Engineer: The target is a DUF985 domain-containing protein from Opitutae, possibly just one domain of it.

Its sequence is: MKSAPLSPDTHAAEEVARLLDLAPLEQEGGFFRRSAEAATILPGSARRAYSVIYFLITPAGFSAMHKLETDEVWNFHCGDTLESLRLAPGGVGKVVTLGLDLAAGETPQDVVAAGVWQGTRLRAGGRWALVSCVVAPEFRWSEFTLGDRRELTAAYPGFASEILGLTR

The starting design, a 79-residue helical minibinder, is: NDVFDELLKFVKKNAGDDMDQYELMRFFQKAKKFLEDKLEKDGSAETKKMLEKLEEYMDEFFDNNKSKFDDDFFIDFLR

In silico complex, binder last:
């Protein structure tokens, strides 16, 4: 019965979470799990070269606006289209569409450079999307900054609507 | 020392009772910004060490899914 490739047409989000052993995110909504980390340790440190999560985004939540002190690679695996806001220094912003419809301008892979504010959610009407996120060097909470709605809107007034939908 | 006295004032001003995860993230981010600004101004090894300890505390706190903030322990850890 459930031996089909993963898709929103064949599997509910909770079923995908069960199959991949993902845990719910209490405040963000959706599901995640740290799925891999580098065996390679960076020279002169105890820090691993990268860490990887699975992230299952559902309508109940979103990846809130945040920035990292390191690069993050988003890899889209399957599901409905994601919209991802990028806010760079100097008031510059854009929306990236993650997905598999390349003809429509969707991209299955995108790199968010260190210091760029990022937030991601399903496009309206989406059911779920499964991605993996690679952070290199490995993710550390001390290098994560959660974005504040008021501060971001003041710095990026042309993106106020998008920021509202990606902050709490 | 001067940076430690400023940290004590920071914690007293900014730490709330029974902070939730969002408030904890905001508190720690404010603490990090405070020490980064201090380090930029004074360049001291003392401030740099305290910032490194704060970063260690933040990583351990969230990696271990801690939910309760103990301001006395936090202050002692950064000392």
């Amino acid at each position: 019965m459930k031996s089909a490739p993963l898709s929103p047409d064949t599997h509910a989000a909770e079923e995908v979470a069960r199959l991949l052993d993902l845990a719910p995110l209490e405040q963000e909504g959706g599901f995640f799990r740290r799925s891999a980390e580098a065996a390679t340790i960076l020279p002169g440190s105890a820090r691993r070269a990268y860490s990887v999560i699975y992230f299952l985004i559902t309508p109940a939540g979103f990846s809130a606006m945040h920035k990292l002190e390191t690069d993050e690679v988003w890899n889209f695996h399957c599901g409905d289209t994601l919209e991802s806001l990028r806010l760079a220094p100097g008031g510059v912003g854009k929306v990236v569409t993650l997905g598999l419809d390349l003809a429509a301008g969707e991209t299955p892979q995108d790199v968010v450079a260190a210091g760029v504010w990022q937030g991601t959610r399903l496009r309206a009407g989406g059911r779920w999307a499964l991605v993996s996120c690679v952070v290199a060097p490995e993710f550390r909470w001390s290098e994560f900054t959660l974005g504040d709605r008021r501060e971001l809107t003041a710095a990026y007034p042309g993106f106020a609507s998008e920021i509202l939908g990606l902050t709490r | 020392n001067d940076v430690f006295d400023e940290l004590l004032k920071f914690v007293k001003k900014n730490a709330g009772d029974d902070m939730d995860q969002y408030e904890l993230m905001r508190f720690f981010q404010k603490a990090k910004k405070f020490l980064e600004d201090k380090l930029e101004k004074d360049g001291s090894a003392e401030t740099k060490k305290m910032l490194e300890k704060l970063e260690e505390y933040m990583d351990e706190f969230f990696d271990n899914n801690k939910s309760k903030f103990d301001d006395d322990f936090f202050i002692d850890f950064l000392r």

Where does it sit?

Analyst: Mainly along the target's Arg140 to Asp148, a loop and short strand, with Gln27, Glu69 and Arg168 nearby. The binder presents its second and third helices. All structures and binding outcomes here are computed, not measured.

Engineer: In the first trial, does M25E compromise recognition of the target?

Analyst: Yes, predicted recognition is severely compromised. The binder's Met25, on helix 2, rests against the target's Trp141. Glutamate gives up that contact and lies near the target's Glu28, probably trading a nonpolar fit for repulsion. The binder's Arg26 also loses a backbone hydrogen bond.

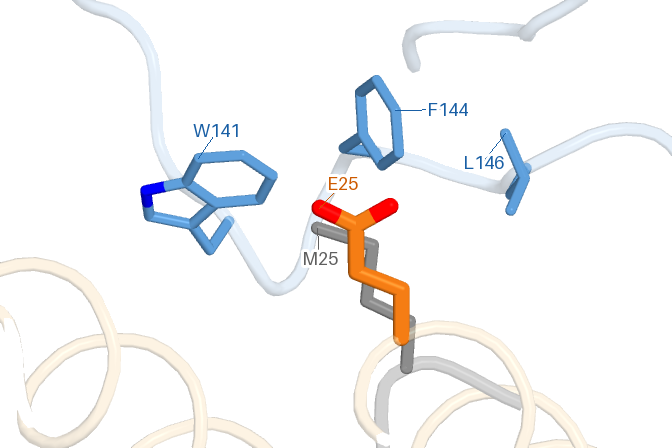
M25E beside the target's Trp141, Phe144 and Leu146, with the old side chain gray, the new one orange and target residues blue. In every panel, a dashed line is a polar contact in that particular model; the text goes by what most predictions agree on, which may be fewer bonds.

Engineer: How's binding affected by R26L+K49E+N64K?

Analyst: Negatively, by prediction. The binder's Arg26, on helix 2, hydrogen-bonds to the backbone of the target's Leu146, touches Asp148 and forms a salt bridge with Glu151. Leucine only touches Leu146. That loss may matter, but the two helix 3 substitutions, though away from the target, could contribute.

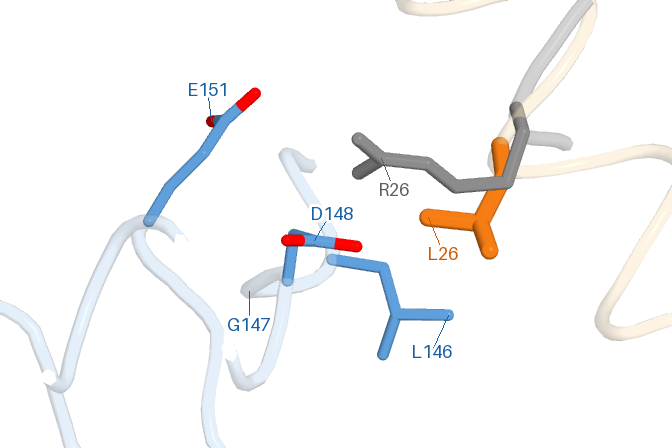
R26L with the target's Leu146, Gly147, Asp148 and Glu151.

Engineer: Any binding benefit from Q29Y?

Analyst: None. It's a predicted liability. The binder's Gln29, on helix 2, lies across the target's Thr145 and Leu146. Tyrosine keeps only Thr145, and the binder's Arg26 loses its bond to the Leu146 backbone. The ring may be too bulky to sit close along the strand.

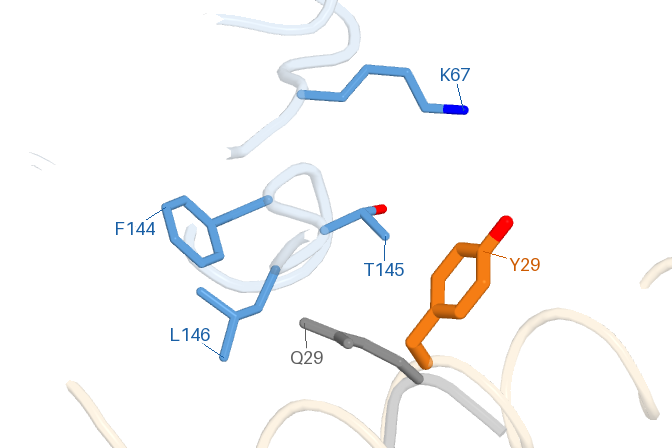
Q29Y near the target's Phe144, Thr145 and Leu146.

Engineer: Does Y22R+R26K compromise recognition?

Analyst: No, predicted recognition is about the same. Position 22, on helix 2, moves from the target's Leu146 to Arg168, despite the like charge. The binder's Lys26 replaces arginine's contacts with a salt bridge to the target's Asp148. The parent sequence stays.

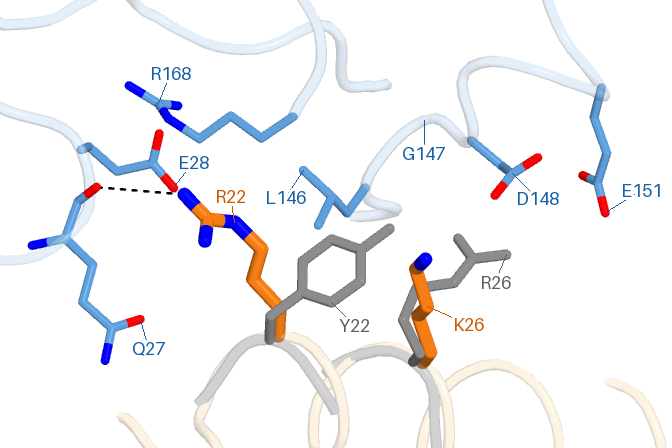
Y22R+R26K among the target's Leu146, Asp148, Glu151 and Arg168.

Engineer: How's binding affected by Q29E+D59A+F62Y?

Analyst: Very negatively in the prediction, with no reliable placement of the binder. In the parent sequence, Asp59 on helix 3 touches the target's Arg140 and hydrogen-bonds to the Trp141 and Ser142 backbone and the Ser142 side chain. Alanine cannot do that. The binder's Gln29 and Phe62, a partner of the target's Trp141, change too, so the cause is uncertain.

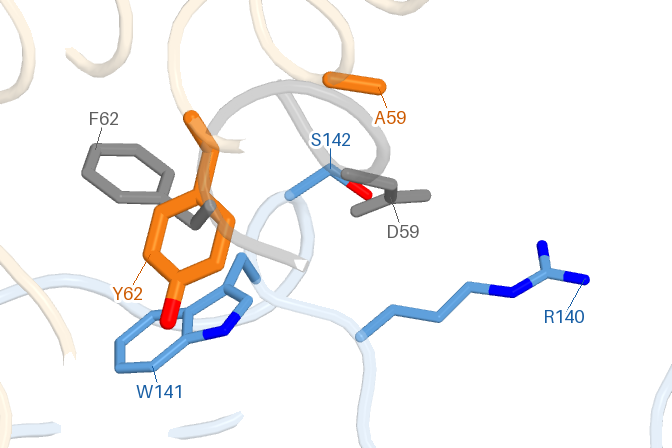
F62Y and D59A laid onto the earlier design's pose, by the target's Arg140, Trp141 and Ser142.

Engineer: Any binding benefit from R26Y+D59L?

Analyst: None. It's a major predicted liability, again without a dependable bound arrangement. Tyrosine cannot form the salt bridge of the binder's Arg26, and leucine is about aspartate's size but accepts no hydrogen bonds. Either could contribute.

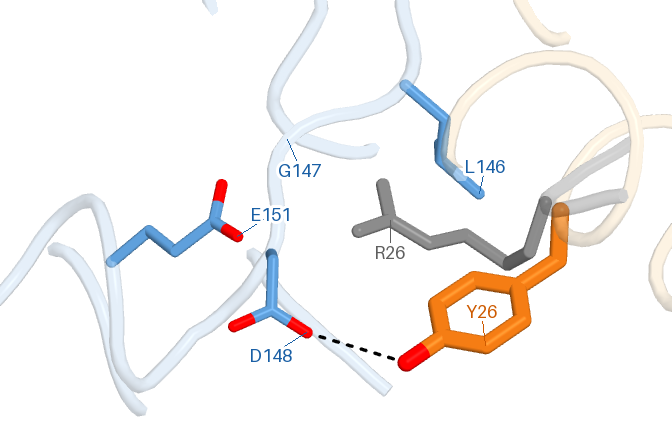
R26Y with the target's Leu146, Gly147, Asp148 and Glu151.

Engineer: Does D59T alone compromise recognition?

Analyst: Yes, severely, according to the prediction. Threonine only grazes the target's Trp141, and aspartate's hydrogen bonds disappear. New helix 2 contacts with the target's Gln27, Leu146 and Gly147 don't compensate. This isolates position 59 and suggests that the loop needs a carboxylate, well suited to backbone NH groups and a serine hydroxyl.

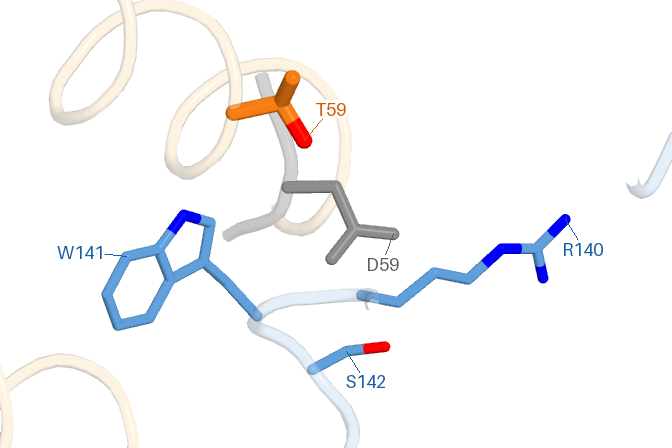
D59T facing the target's Arg140, Trp141 and Ser142.

Engineer: How's binding affected by E55D+D59Q+F62L?

Analyst: Negatively, in the model. On helix 3, Asp55 still meets the target's Ser142 and Leu62 still meets Trp141. Gln59 keeps the contact with the target's Arg140 and the Trp141 backbone bond, but neither bond to Ser142. The binder's Arg26 loses its backbone bond and Lys32 its salt bridge, while Met25 gains contacts. Glutamine may be only a partial stand-in for aspartate.

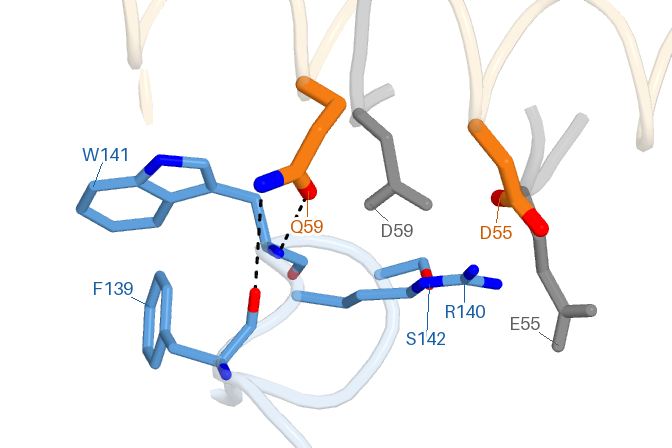
D59Q and E55D near the target's Arg140, Trp141 and Ser142.

Engineer: Any binding benefit from E55K?

Analyst: Yes, a predicted benefit, and this becomes the parent sequence. Both side chains lie against the target's Ser142, so the contacts don't explain it. Positive charge may suit a loop that also carries Glu143, though no salt bridge appears.

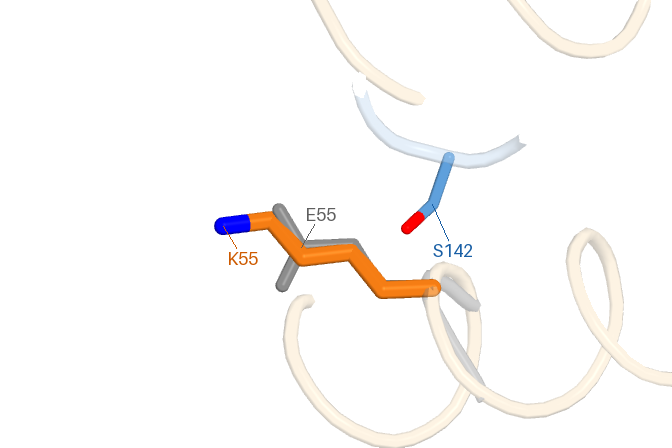
E55K beside the target's Ser142.

Engineer: Does K41E compromise recognition?

Analyst: No, predicted recognition is essentially unaffected. Neither side chain at this helix 2 position engages the target steadily. The binder's Arg26 gains a bond to the backbone of the target's Gly147, to no evident advantage, and the substitution isn't kept.

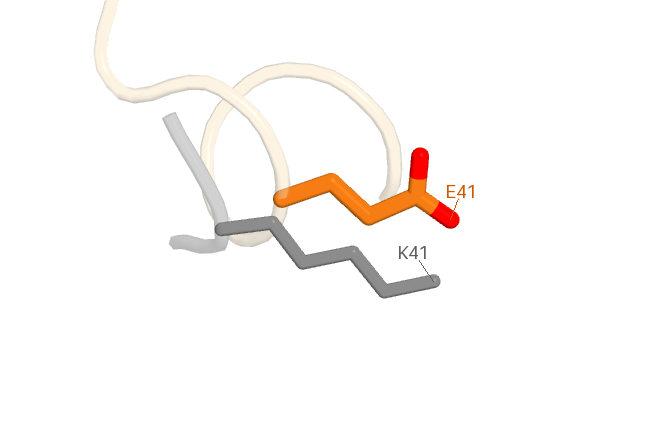
K41E, with no target residue close enough to draw.

Engineer: How's binding affected by K13E+R26F+N65G?

Analyst: Positively, by prediction, and all three carry forward. In the current parent sequence, Arg26 touches only the target's Asp148, whereas phenylalanine covers Leu146, Gly147 and Asp148. A flat ring plausibly fits over the glycine's exposed backbone. The binder's position 13, on helix 1, and position 65, in a loop, stay clear of the target but could act through the fold.

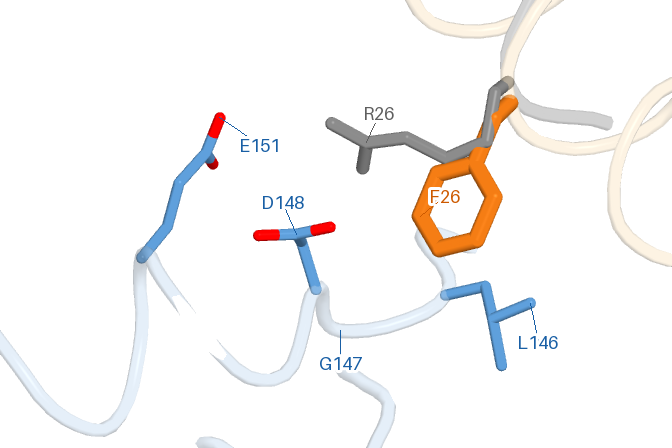
R26F with the target's Leu146, Gly147, Asp148 and Glu151.

Engineer: Any binding benefit from Y22F+M58Q+D59F?

Analyst: None. It's a large predicted liability. The binder's Tyr22 now hydrogen-bonds to the target's Glu28 and Arg168; phenylalanine stays against them but lacks the hydroxyl. On helix 3, Gln58 scarcely reaches the target's Ser142, which methionine rests on, and Phe59 keeps only Arg140. The binder's Lys32 and Lys55 also lose Ser142. Much of the hold on that loop seems gone.

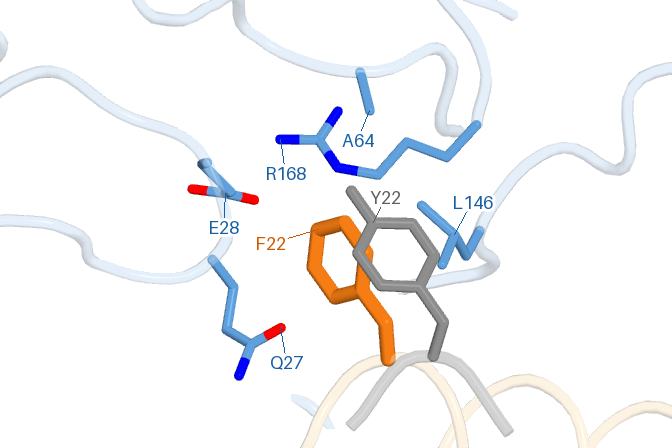
Y22F near the target's Glu28, Leu146 and Arg168.

Engineer: Does F26S+M58N compromise recognition?

Analyst: No, predicted recognition is roughly unchanged, and the parent sequence stays. The binder's Ser26 loses the ring's contacts, while Asn58 touches the target's Trp141 as well as Ser142. Either the changes offset each other or the ring matters less than its contacts suggest.

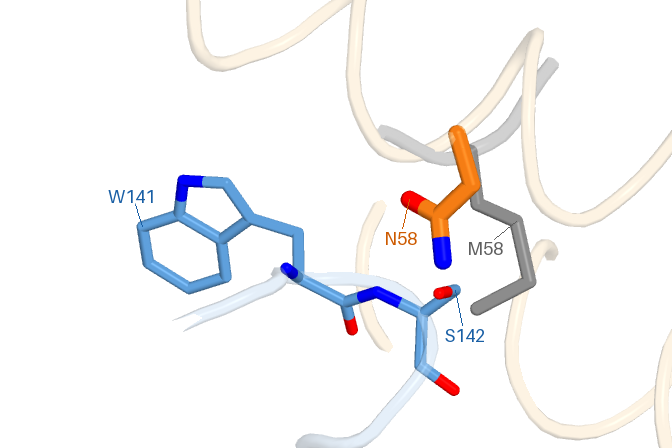
M58N beside the target's Trp141 and Ser142.

Engineer: How's binding affected by Y22R+F26L+D63N?

Analyst: Negatively, as modelled. The binder's Arg22 touches the target's Leu146 and bonds to the Arg168 backbone, but gives up Glu28. Leu26 only brushes the target's Leu146, and position 63, on helix 3, remains marginal to Trp141. Thinner coverage by helix 2 may be responsible, though no substitution is isolated.

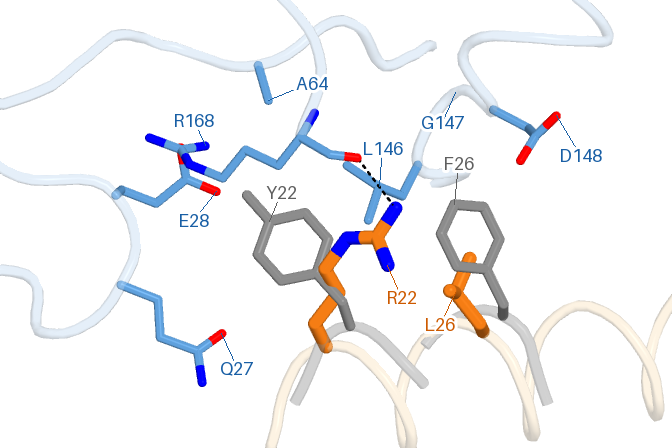
Y22R and F26L among the target's Glu28, Leu146, Asp148 and Arg168.

Engineer: Any binding benefit from Y22R+K32R?

Analyst: Yes, a predicted benefit, making this the parent sequence. The binder's Lys32, on helix 2, pairs with the target's Glu69 and bonds to the Ser142 backbone. Arginine drops the salt bridge, keeps the backbone bond and adds bonds to the Phe144 backbone and Thr145, as its several donors allow. The binder's Arg22 bonds to the target's Arg168 backbone, and Met25 gains Phe144. Since Y22R accompanies no gain earlier, K32R is the likelier contributor, but it isn't tested alone.

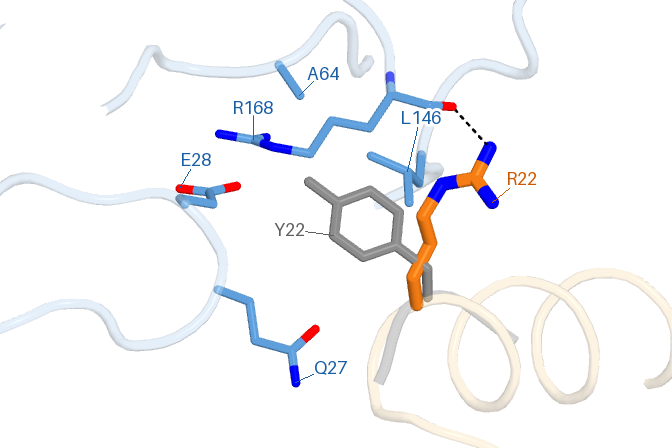
Y22R near the target's Glu28, Leu146 and Arg168.

Engineer: Does Q21E+R32G+F62Y compromise recognition?

Analyst: Yes, predicted recognition is heavily compromised. Glycine removes all the hydrogen bonds of the binder's Arg32 and may loosen the helix. Glu21, on helix 2, sits closer to the target's Gln27, and Tyr62 still meets Trp141. Losing arginine is the most apparent explanation, though not a proven one.

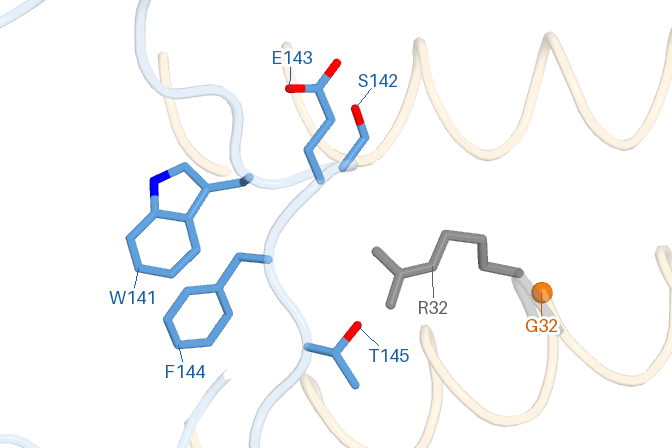
R32G facing the target's Ser142, Phe144 and Thr145.

Engineer: How's binding affected by Q29Y+R32Q+D59N?

Analyst: Very negatively by prediction, with no trustworthy placement on the target. Three hydrogen-bonding binder residues change together: Gln29, which now bonds to the target's Leu146 backbone, Arg32 and Asp59. Glutamine has fewer donors than arginine, and asparagine lacks aspartate's charge, but their effects can't be separated.

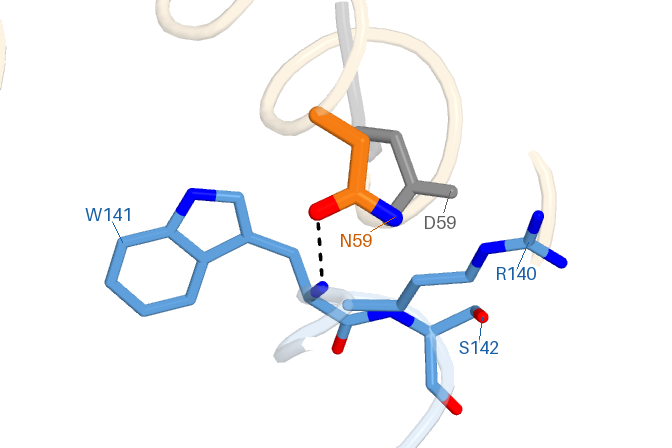
D59N by the target's Arg140, Trp141 and Ser142.

Engineer: Which design is best overall?

Analyst: The one carrying K13E+Y22R+R26F+K32R+E55K+N65G. It is predicted to bind far better than the start, with a confidently modelled interface.

Its sequence is: NDVFDELLKFVKENAGDDMDQRELMFFFQKARKFLEDKLEKDGSAETKKMLEKLKEYMDEFFDNGKSKFDDDFFIDFLR

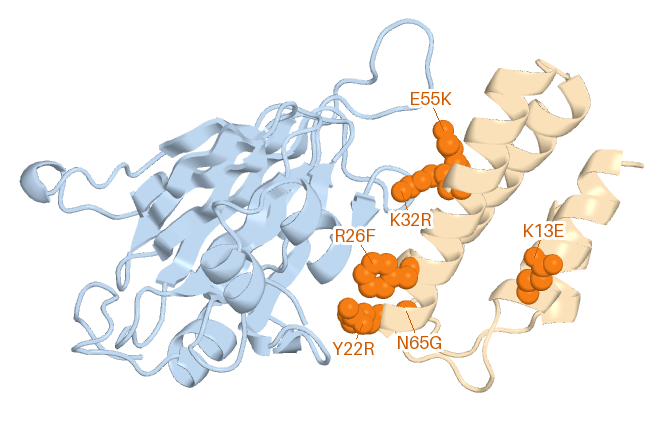
The whole final complex, with the target pale blue, the binder pale orange and side chains that differ from the start as orange spheres.

Engineer: What does this target want from a binder?

Analyst: The predictions favor hydrogen bonds to its exposed backbone, flanked by nonpolar contacts. On the binder, that means aspartate at 59 for the target's Trp141 and Ser142, arginine at 32 for Ser142, Phe144 and Thr145, and glutamine at 29 for Leu146. The binder's Met25 and Phe62 supply nonpolar contact with the target's Trp141, and lysine is preferred to glutamate at 55.

Binder positions 22, 26 and 58 appear more flexible, with arginine, phenylalanine and methionine in the best design, although both variants with leucine at 26 fare worse. The predictions argue against glutamate at 25, tyrosine at 29 and probably glycine at 32. Above all, they favor keeping the binder's Asp59, since every variant replacing it loses ground.